# Fitting a minibinder to a *Sandaracinus* MPN domain protein

The surface covered by the starting binder was a largely hydrophobic patch of helices and loops, rich in leucine and isoleucine and edged with basic residues. It belonged to an MPN domain-containing protein from *Sandaracinus* sp., and the 64-residue minibinder lay against it with two helices joined by a loop.

Target sequence: MSDLTRIDELIATILPRNRLPRRLRPSQLLDEDVVPPESIAPKVRALRELVRSGGGVEPLTGRLLSSRDVAAFFIPRLGPDPMESLWVVGLDAKNRGRVVRQVARGGPAHCLVAPGDVLRVLVLNGCPSGIVVHNHPSGNVAPSPEDIGLTHRLVTGAELLGLRLLDHVIVGGGRHYSFLDQGLLAPLDRSA

Starting binder: SDEELNARLSAQFDALYARFLRIQRENPPGDPEARRQRREIVLQMLAILRQQAIMEEERKRREQ

Computed backbone of the complex, before any changes:
């Protein structure tokens, strides 16, 4: 589990339990919908901006509004990785990251990731929508025919389950490619 | 004493903020060690802000 629960657990290890009975979860301070106490509000806003810019902590507490938000998180995590991996970001109804899960790892020989493996993550975590992310260790972020095929199967499978695949993002070499931004997320459909 | 602790925590927060930015500037975006260091800094900054928020709630309760 590499989500907000993990952050809260790590913070709990650092802080003593003999604090006040009312517990403020540390991850709530990263949630942009949470209004921080006025006395620390400027610092909370600065920290939220820092996390967004650095990609060092999961931006799951903020809304994932664009492919840039997704890329900012994954480029630092996957950029130096010589191995291709595919990840699912499950989103709640407010488009906040609820779960980040590696679904597959390995070279092109396993690029035939089963759509069910991805969609299961969304279903089991109560996520009405998701984003798929993978890296190209070469730095060339252009999608392969296999990437395009997988994307279209995921879109179709998500719709059949009442879910929505919002994007497929490829990262590599400090760059990214977004199927949504490039108009390739779904097959062309000329019917009205 | 609460005022002195709060000032010390704020100074620590500012130092961590500057450290984060320095690591970000001095390292490639994907460097795994730099990412680990920045993550650790964020966790420390969160702990400071949480402590300050708790102290503020305590102070308000005492003043009611």

All structures and outcomes here came from computed predictions; no affinity was measured. Each variant carried changes to the binder and was compared with the parent, meaning the best design up to that point.

## F13V and L43V

The binder's Phe13, in helix 1, packed on the target's Lys43, and its Leu43, in helix 2, on the target's Ile7. Both became valine. The modelling suggested that this variant may well bind less tightly than the parent. It had no reliable docked position. Shorter side chains probably left gaps, though neither change could be blamed individually.

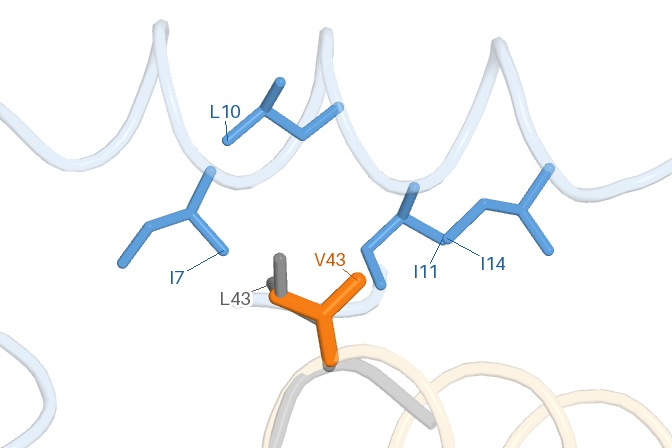
L43V on the parent's pose near target Ile7, Leu10, Ile11 and Ile14, with the old side chain gray, the new one orange and target residues blue. Only one of the repeated predictions is pictured each time, with dashes for its possible hydrogen bonds; only those that persist from model to model count as bonds in the text.

## F13M

Here only the binder's Phe13, resting on target Lys43, was replaced. The predicted effect on binding was a decrease, and again no dependable pose emerged. Methionine is hydrophobic but flexible, so a flat, rigid ring may have mattered against the lysine's aliphatic stem.

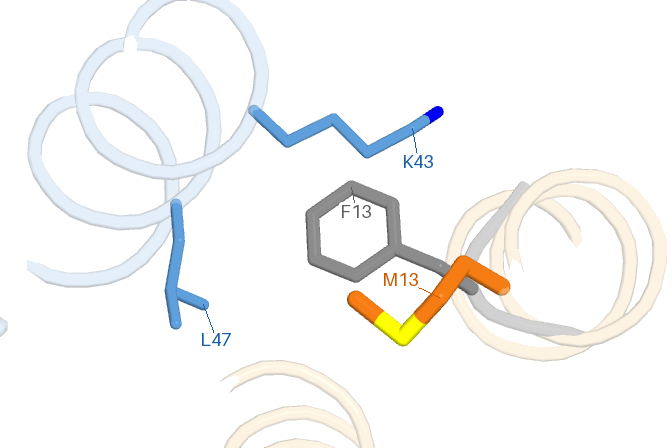
F13M on the parent's pose, beside target Lys43 and Leu47.

## R50Y

In helix 2, the binder's Arg50 packed on target Leu15 and Pro26 and hydrogen-bonded to the backbone of Leu24. Set against the parent, the tyrosine variant was predicted to bind far more tightly, and it became the new parent.

Tyr50 kept those contacts and added target Leu20, Arg25 and Leu29. Binder Leu46 also gained target Ile11, while binder Leu49 lost target Ile40. Tyrosine probably suited this leucine-rich pocket by supplying a broad nonpolar face while still making the hydrogen bond.

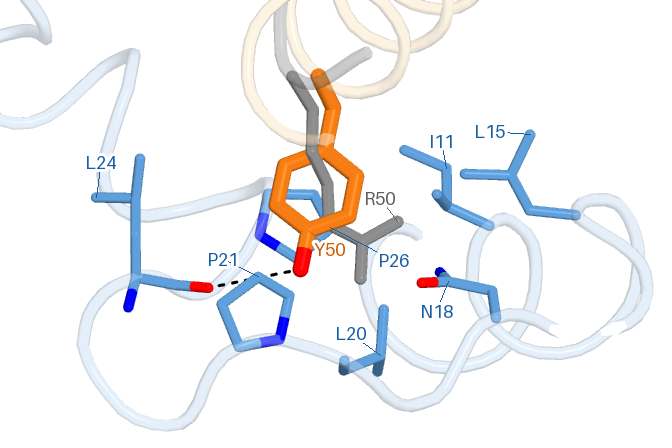
R50Y among target Leu15, Leu20, Leu24 and Pro26.

## V42L

The binder's Val42, in helix 2, touched target Leu47, Val51 and Val57. Versus the parent, V42L bound better in the prediction and was carried forward.

The pose shifted, and Leu42 packed on target Leu50, Val51 and Leu60. Binder Asp14 gained a salt bridge with target Lys43, and binder Arg39 engaged target Leu60, although the target's Ile7 and Leu15 lost contact with binder Leu43 and Gln51, respectively. The longer side chain may have helped by reseating the whole helix.

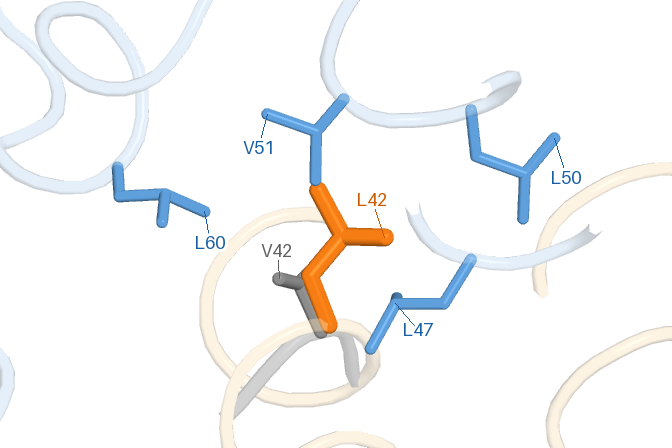
V42L on the variant's pose, with target Leu47, Leu50, Val51 and Leu60.

## P28E and G30Y

In the binder's loop, Pro28 packed on target Val100, and Gly30 made a backbone hydrogen bond with target Gly97. With both changes, the model indicated that the variant may well bind less tightly than the parent. Neither new residue held a steady contact, and binder Leu42 lost target Leu60. The loop seemed to have given up its footholds without finding others.

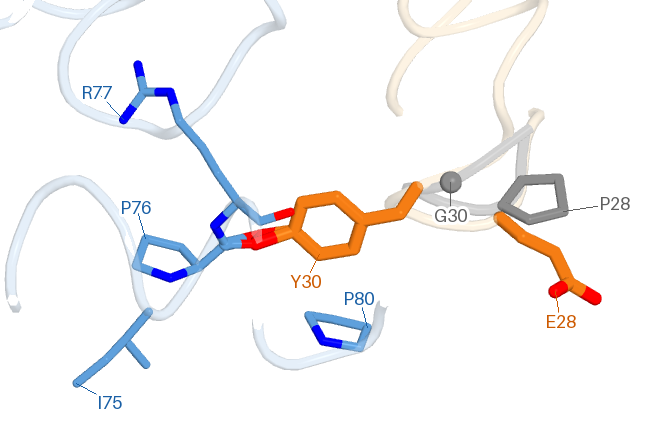
P28E and G30Y on the variant's pose, near target Ile75, Pro76, Arg77 and Pro80.

## L46Y

The binder's Leu46 sat in the middle of helix 2, surrounded by target Ile11, Pro26, Leu29, Leu30 and Leu47. For tyrosine, the computed change in binding was a large decrease. The complex could no longer be placed with confidence. A bulky ring with a polar tip was probably a poor match for this snug, oily pocket.

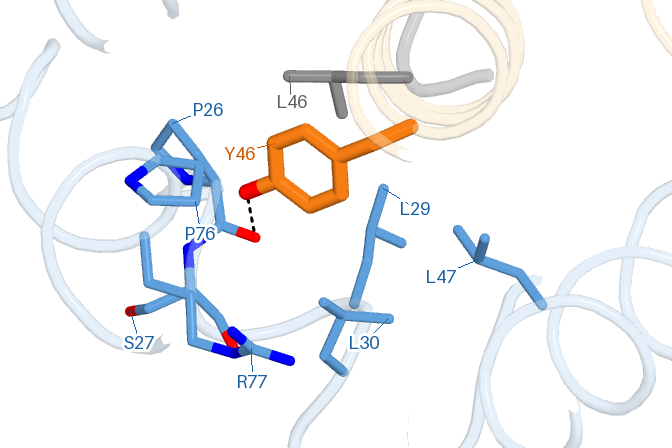
L46Y with target Pro26, Leu29, Leu30 and Leu47.

## L21F and R38M

The binder's Leu21, in helix 1, only grazed target Leu50, and its Arg38, in helix 2, had no stable partner. Between variant and parent, the variant was the weaker predicted binder.

Phe21 did pack on target Leu50, and Met38 brushed target Gly54. However, the pose moved, and binder Arg39 and Leu42 both lost target Leu60. That loss may have outweighed the new packing.

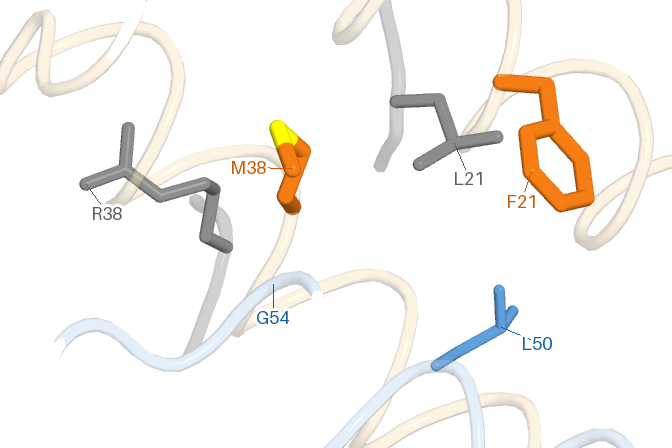
L21F and R38M beside target Leu50 and Gly54.

## R39K

The binder's Arg39, in helix 2, packed on target Leu60 and hydrogen-bonded to its backbone, while lying near the like-charged target Arg6. Compared with the parent, R39K was expected to bind worse.

Lys39 kept the charge proximity but lost both interactions with Leu60. The pose shifted, and binder Ala47 left target Leu15. In this parent, arginine's longer reach and flat guanidinium group probably did something that charge alone could not.

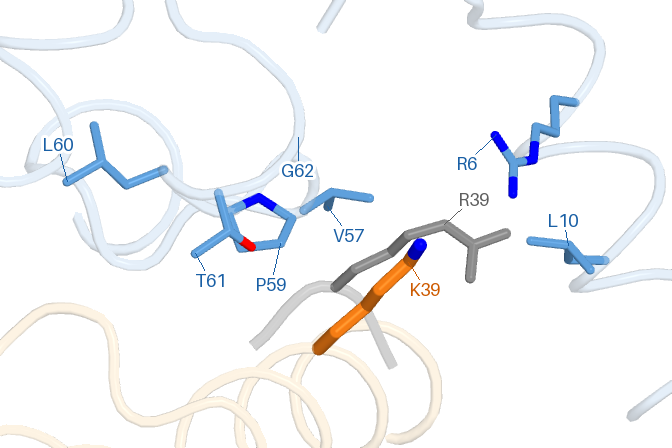
R39K near target Arg6, Pro59, Leu60 and Thr61.

## F13A and Y50D

The binder's Phe13 lay on target Lys43, while its Tyr50 contacted target Leu15, Leu24, Arg25, Pro26 and Leu29. The doubly changed variant, by prediction, may well bind far less tightly than the parent. No trustworthy pose remained. Losing both rings and putting a carboxylate among leucines were plausible causes, but their shares were unknown.

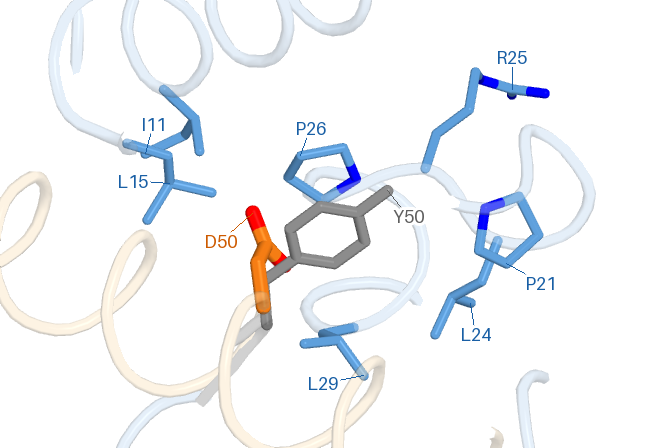
Y50D on the parent's pose, among target Leu15, Leu24, Arg25, Pro26 and Leu29.

## R22K, G30Y and A53W

The binder's Arg22, in helix 1, had no lasting contact. Its loop residue Gly30 hydrogen-bonded to target Gly97, and its Ala53, in helix 2, lightly touched target Leu24, Pro37 and Ile40. The predicted change in binding was an increase, so all three changes entered the parent.

Lys22 remained unengaged, Tyr30 packed on target Phe73, Phe74 and Val100, and Trp53 covered target Leu24, Gln28, Leu29 and Pro37. In the shifted pose, binder Ile54 and Glu57 reached target Pro21 and Leu24, respectively, while binder Ala47 lost target Leu15 and binder Tyr50 lost target Leu29. The added aromatic surface probably helped, but no change was isolated, and G30Y had earlier appeared in a weaker-ranked variant.

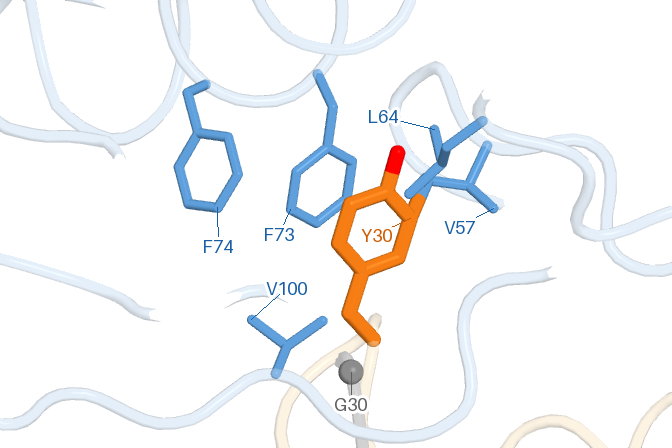
G30Y on the variant's pose, with target Phe73, Phe74 and Val100.

## P32Q, R39Y and E58R

All three positions lay in the binder's helix 2. Pro32 skimmed target Val99 and Val100, while Glu58 and, in this parent, Arg39 lacked steady contacts. Variant and parent were predicted to bind about equally, and the parent was kept.

The pose shifted, with Tyr39 packing on target Glu58 and Pro59, Arg58 grazing target Arg19, and Gln32 unengaged. Replacing Arg39 may have been tolerable because it was no longer gripping target Leu60.

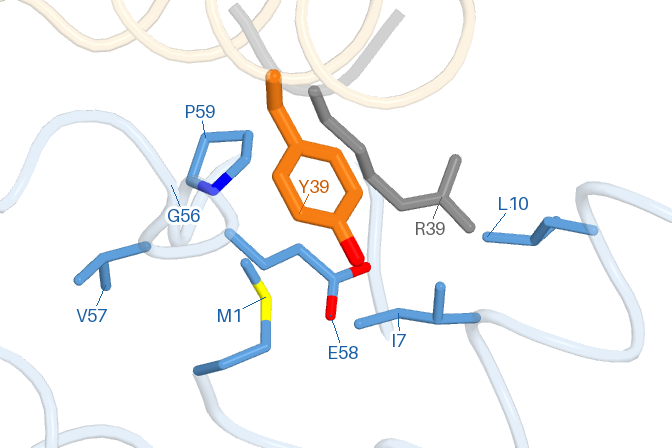
R39Y near target Val57, Glu58 and Pro59.

## Y30F, R35L and A47F

The binder's Tyr30 packed on target Phe73, Phe74 and Val100. In helix 2, its Arg35 had no regular partner and its Ala47 touched target Ile11. Versus the parent, this combination bound worse in the model.

Phe30 retained only target Phe73, Leu35 found nothing, and Phe47 spread over target Ile11, Ile14 and Leu15. Reduced loop packing, or a ring nudging helix 2 into the shifted pose, could have been responsible.

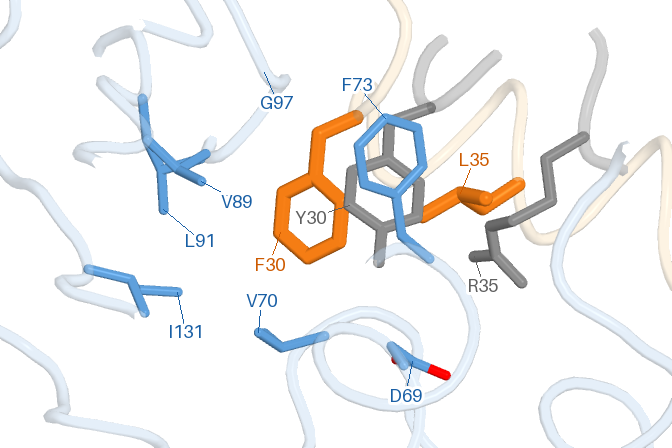
Y30F and R35L near target Asp69, Val70, Phe73 and Leu91.

## P32Y and E58Q

Toward opposite ends of the binder's helix 2, Pro32 lightly touched target Val99 and Val100, and Glu58 held no steady contact. The calculation suggested that this variant may well bind less tightly than the parent. The pose moved and neither new side chain settled on the target, so the contacts offered little explanation.

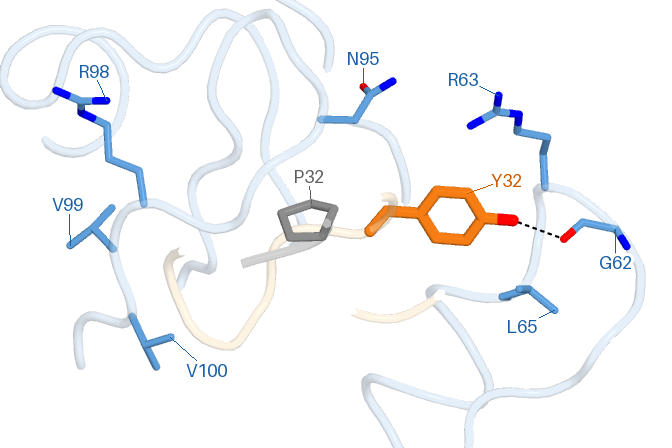
P32Y near target Asn95, Arg98, Val99 and Val100.

## F20A, Y50Q and E57A

The binder's Phe20, in helix 1, packed on target Leu50. Its Tyr50 sat against target Leu15, Leu24, Arg25 and Pro26, and its Glu57 against target Leu24. The predicted change in binding was a steep decrease.

Ala20 still touched target Leu50, but Ala57 lost its contact. Gln50 kept only the hydrogen bond to target Leu24 and packing on Pro26. As the pose shifted, binder Trp53 traded target Gln28 for Val34 and Ile40. Lost nonpolar surface was a likely cause, though it could not be pinned on one position.

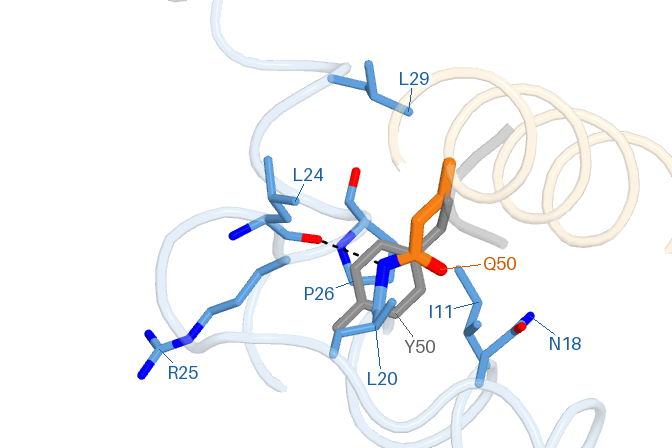
Y50Q among target Leu20, Leu24, Arg25 and Pro26.

## D14E, Y30G and Y50R

The binder's Asp14, in helix 1, formed a salt bridge with target Lys43. Its Tyr30, on the target's Phe73 patch, and Tyr50, in the pocket by target Pro26, reverted to their starting residues. Of the two designs, the variant was predicted to bind far more weakly than the parent.

In a shifted pose, Glu14 and Gly30 had no stable contacts. Arg50, like glutamine before it, kept only the bond to target Leu24 and packing on Pro26. Together with the isolated R50Y result, this suggested that the hydrogen bond could not substitute for the ring.

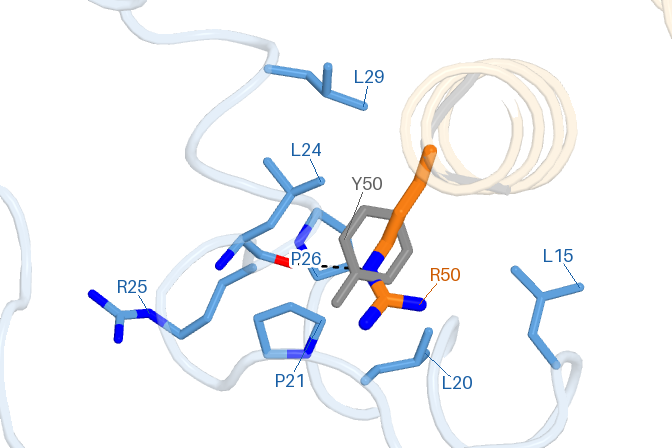
Y50R among target Leu15, Leu24, Arg25 and Pro26.

## P28E and D31W

In this parent, neither Pro28 nor Asp31 in the binder's loop touched the target consistently. Versus the parent, the pair was predicted to bind better, and both changes were kept.

The pose shifted, and Glu28 packed on target Phe73 and formed a salt bridge with target Arg77. Trp31 had no steady partner, and binder Leu42 lost target Val51. The salt bridge was a plausible contributor, but Glu28 had found no partner in its earlier, weaker-ranked variant, so its value probably depended on its surroundings.

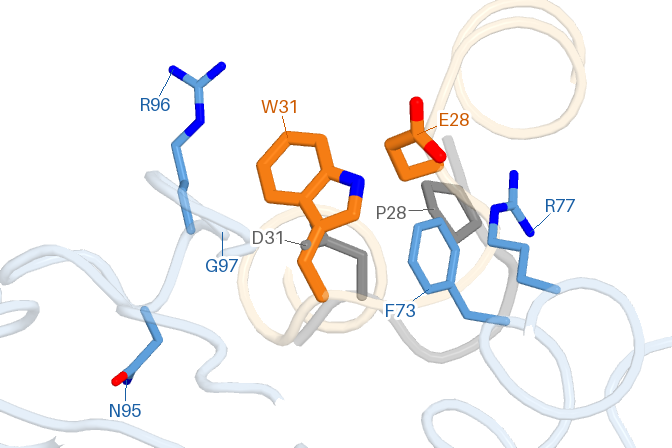
P28E and D31W on the variant's pose, near target Phe73, Arg77, Asn95 and Arg96.

## L46I

The binder's Leu46 still nestled among target Ile11, Pro26, Leu29, Leu30 and Leu47. Taken alone, the L46I variant may well bind far less tightly than the parent, according to the prediction.

Ile46 lost target Leu29 and gained Ile7, while the pose shifted and binder Ile54 picked up target Leu20. These modest exchanges hardly explained so large a drop. Since tyrosine also fared badly, the pocket probably required leucine's particular shape.

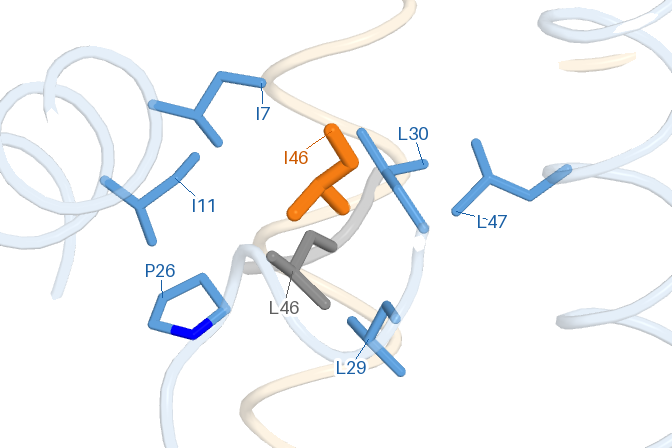
L46I among target Ile7, Ile11, Pro26, Leu29, Leu30 and Leu47.

## The resulting design

The best design overall was the P28E and D31W variant, which also carried R50Y, V42L, R22K, G30Y and A53W. It had a confidently modelled interface and was predicted to bind far better than the start.

Final binder: SDEELNARLSAQFDALYARFLKIQRENEPYWPEARRQRREILLQMLAILYQQWIMEEERKRREQ

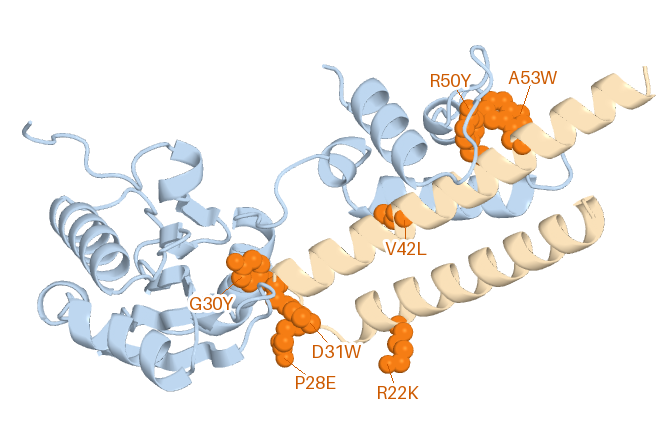
The whole final complex, with the target pale blue, the binder pale orange and side chains that differ from the start as orange spheres.

## What this target wants from a binder

The predictions favored a closely fitted hydrophobic face on binder helix 2. The clearest preferences were leucine at 46 in the pocket around target Leu29 and Leu30, tyrosine at 50 against target Leu15 and Pro26, and leucine at 42 against target Leu50 and Leu60. In helix 1, they favored phenylalanine at 13 on target Lys43. Arginine at 39 beat lysine when it could reach the backbone of target Leu60.

Support was less direct for binder Trp53 over target Leu24 and Pro37, and for salt bridges from binder Asp14 to target Lys43 and binder Glu28 to target Arg77, since none was tested alone. Binder Lys22, Tyr30 and Trp31 had no steady contacts in the final model, leaving their value uncertain.

The predictions argued against bulkier or beta-branched residues at binder position 46, charged or non-aromatic polar ones at 50, and giving up the ring at 13. They also disfavored adding hydrophobic bulk at the edges when it came at the cost of existing contacts.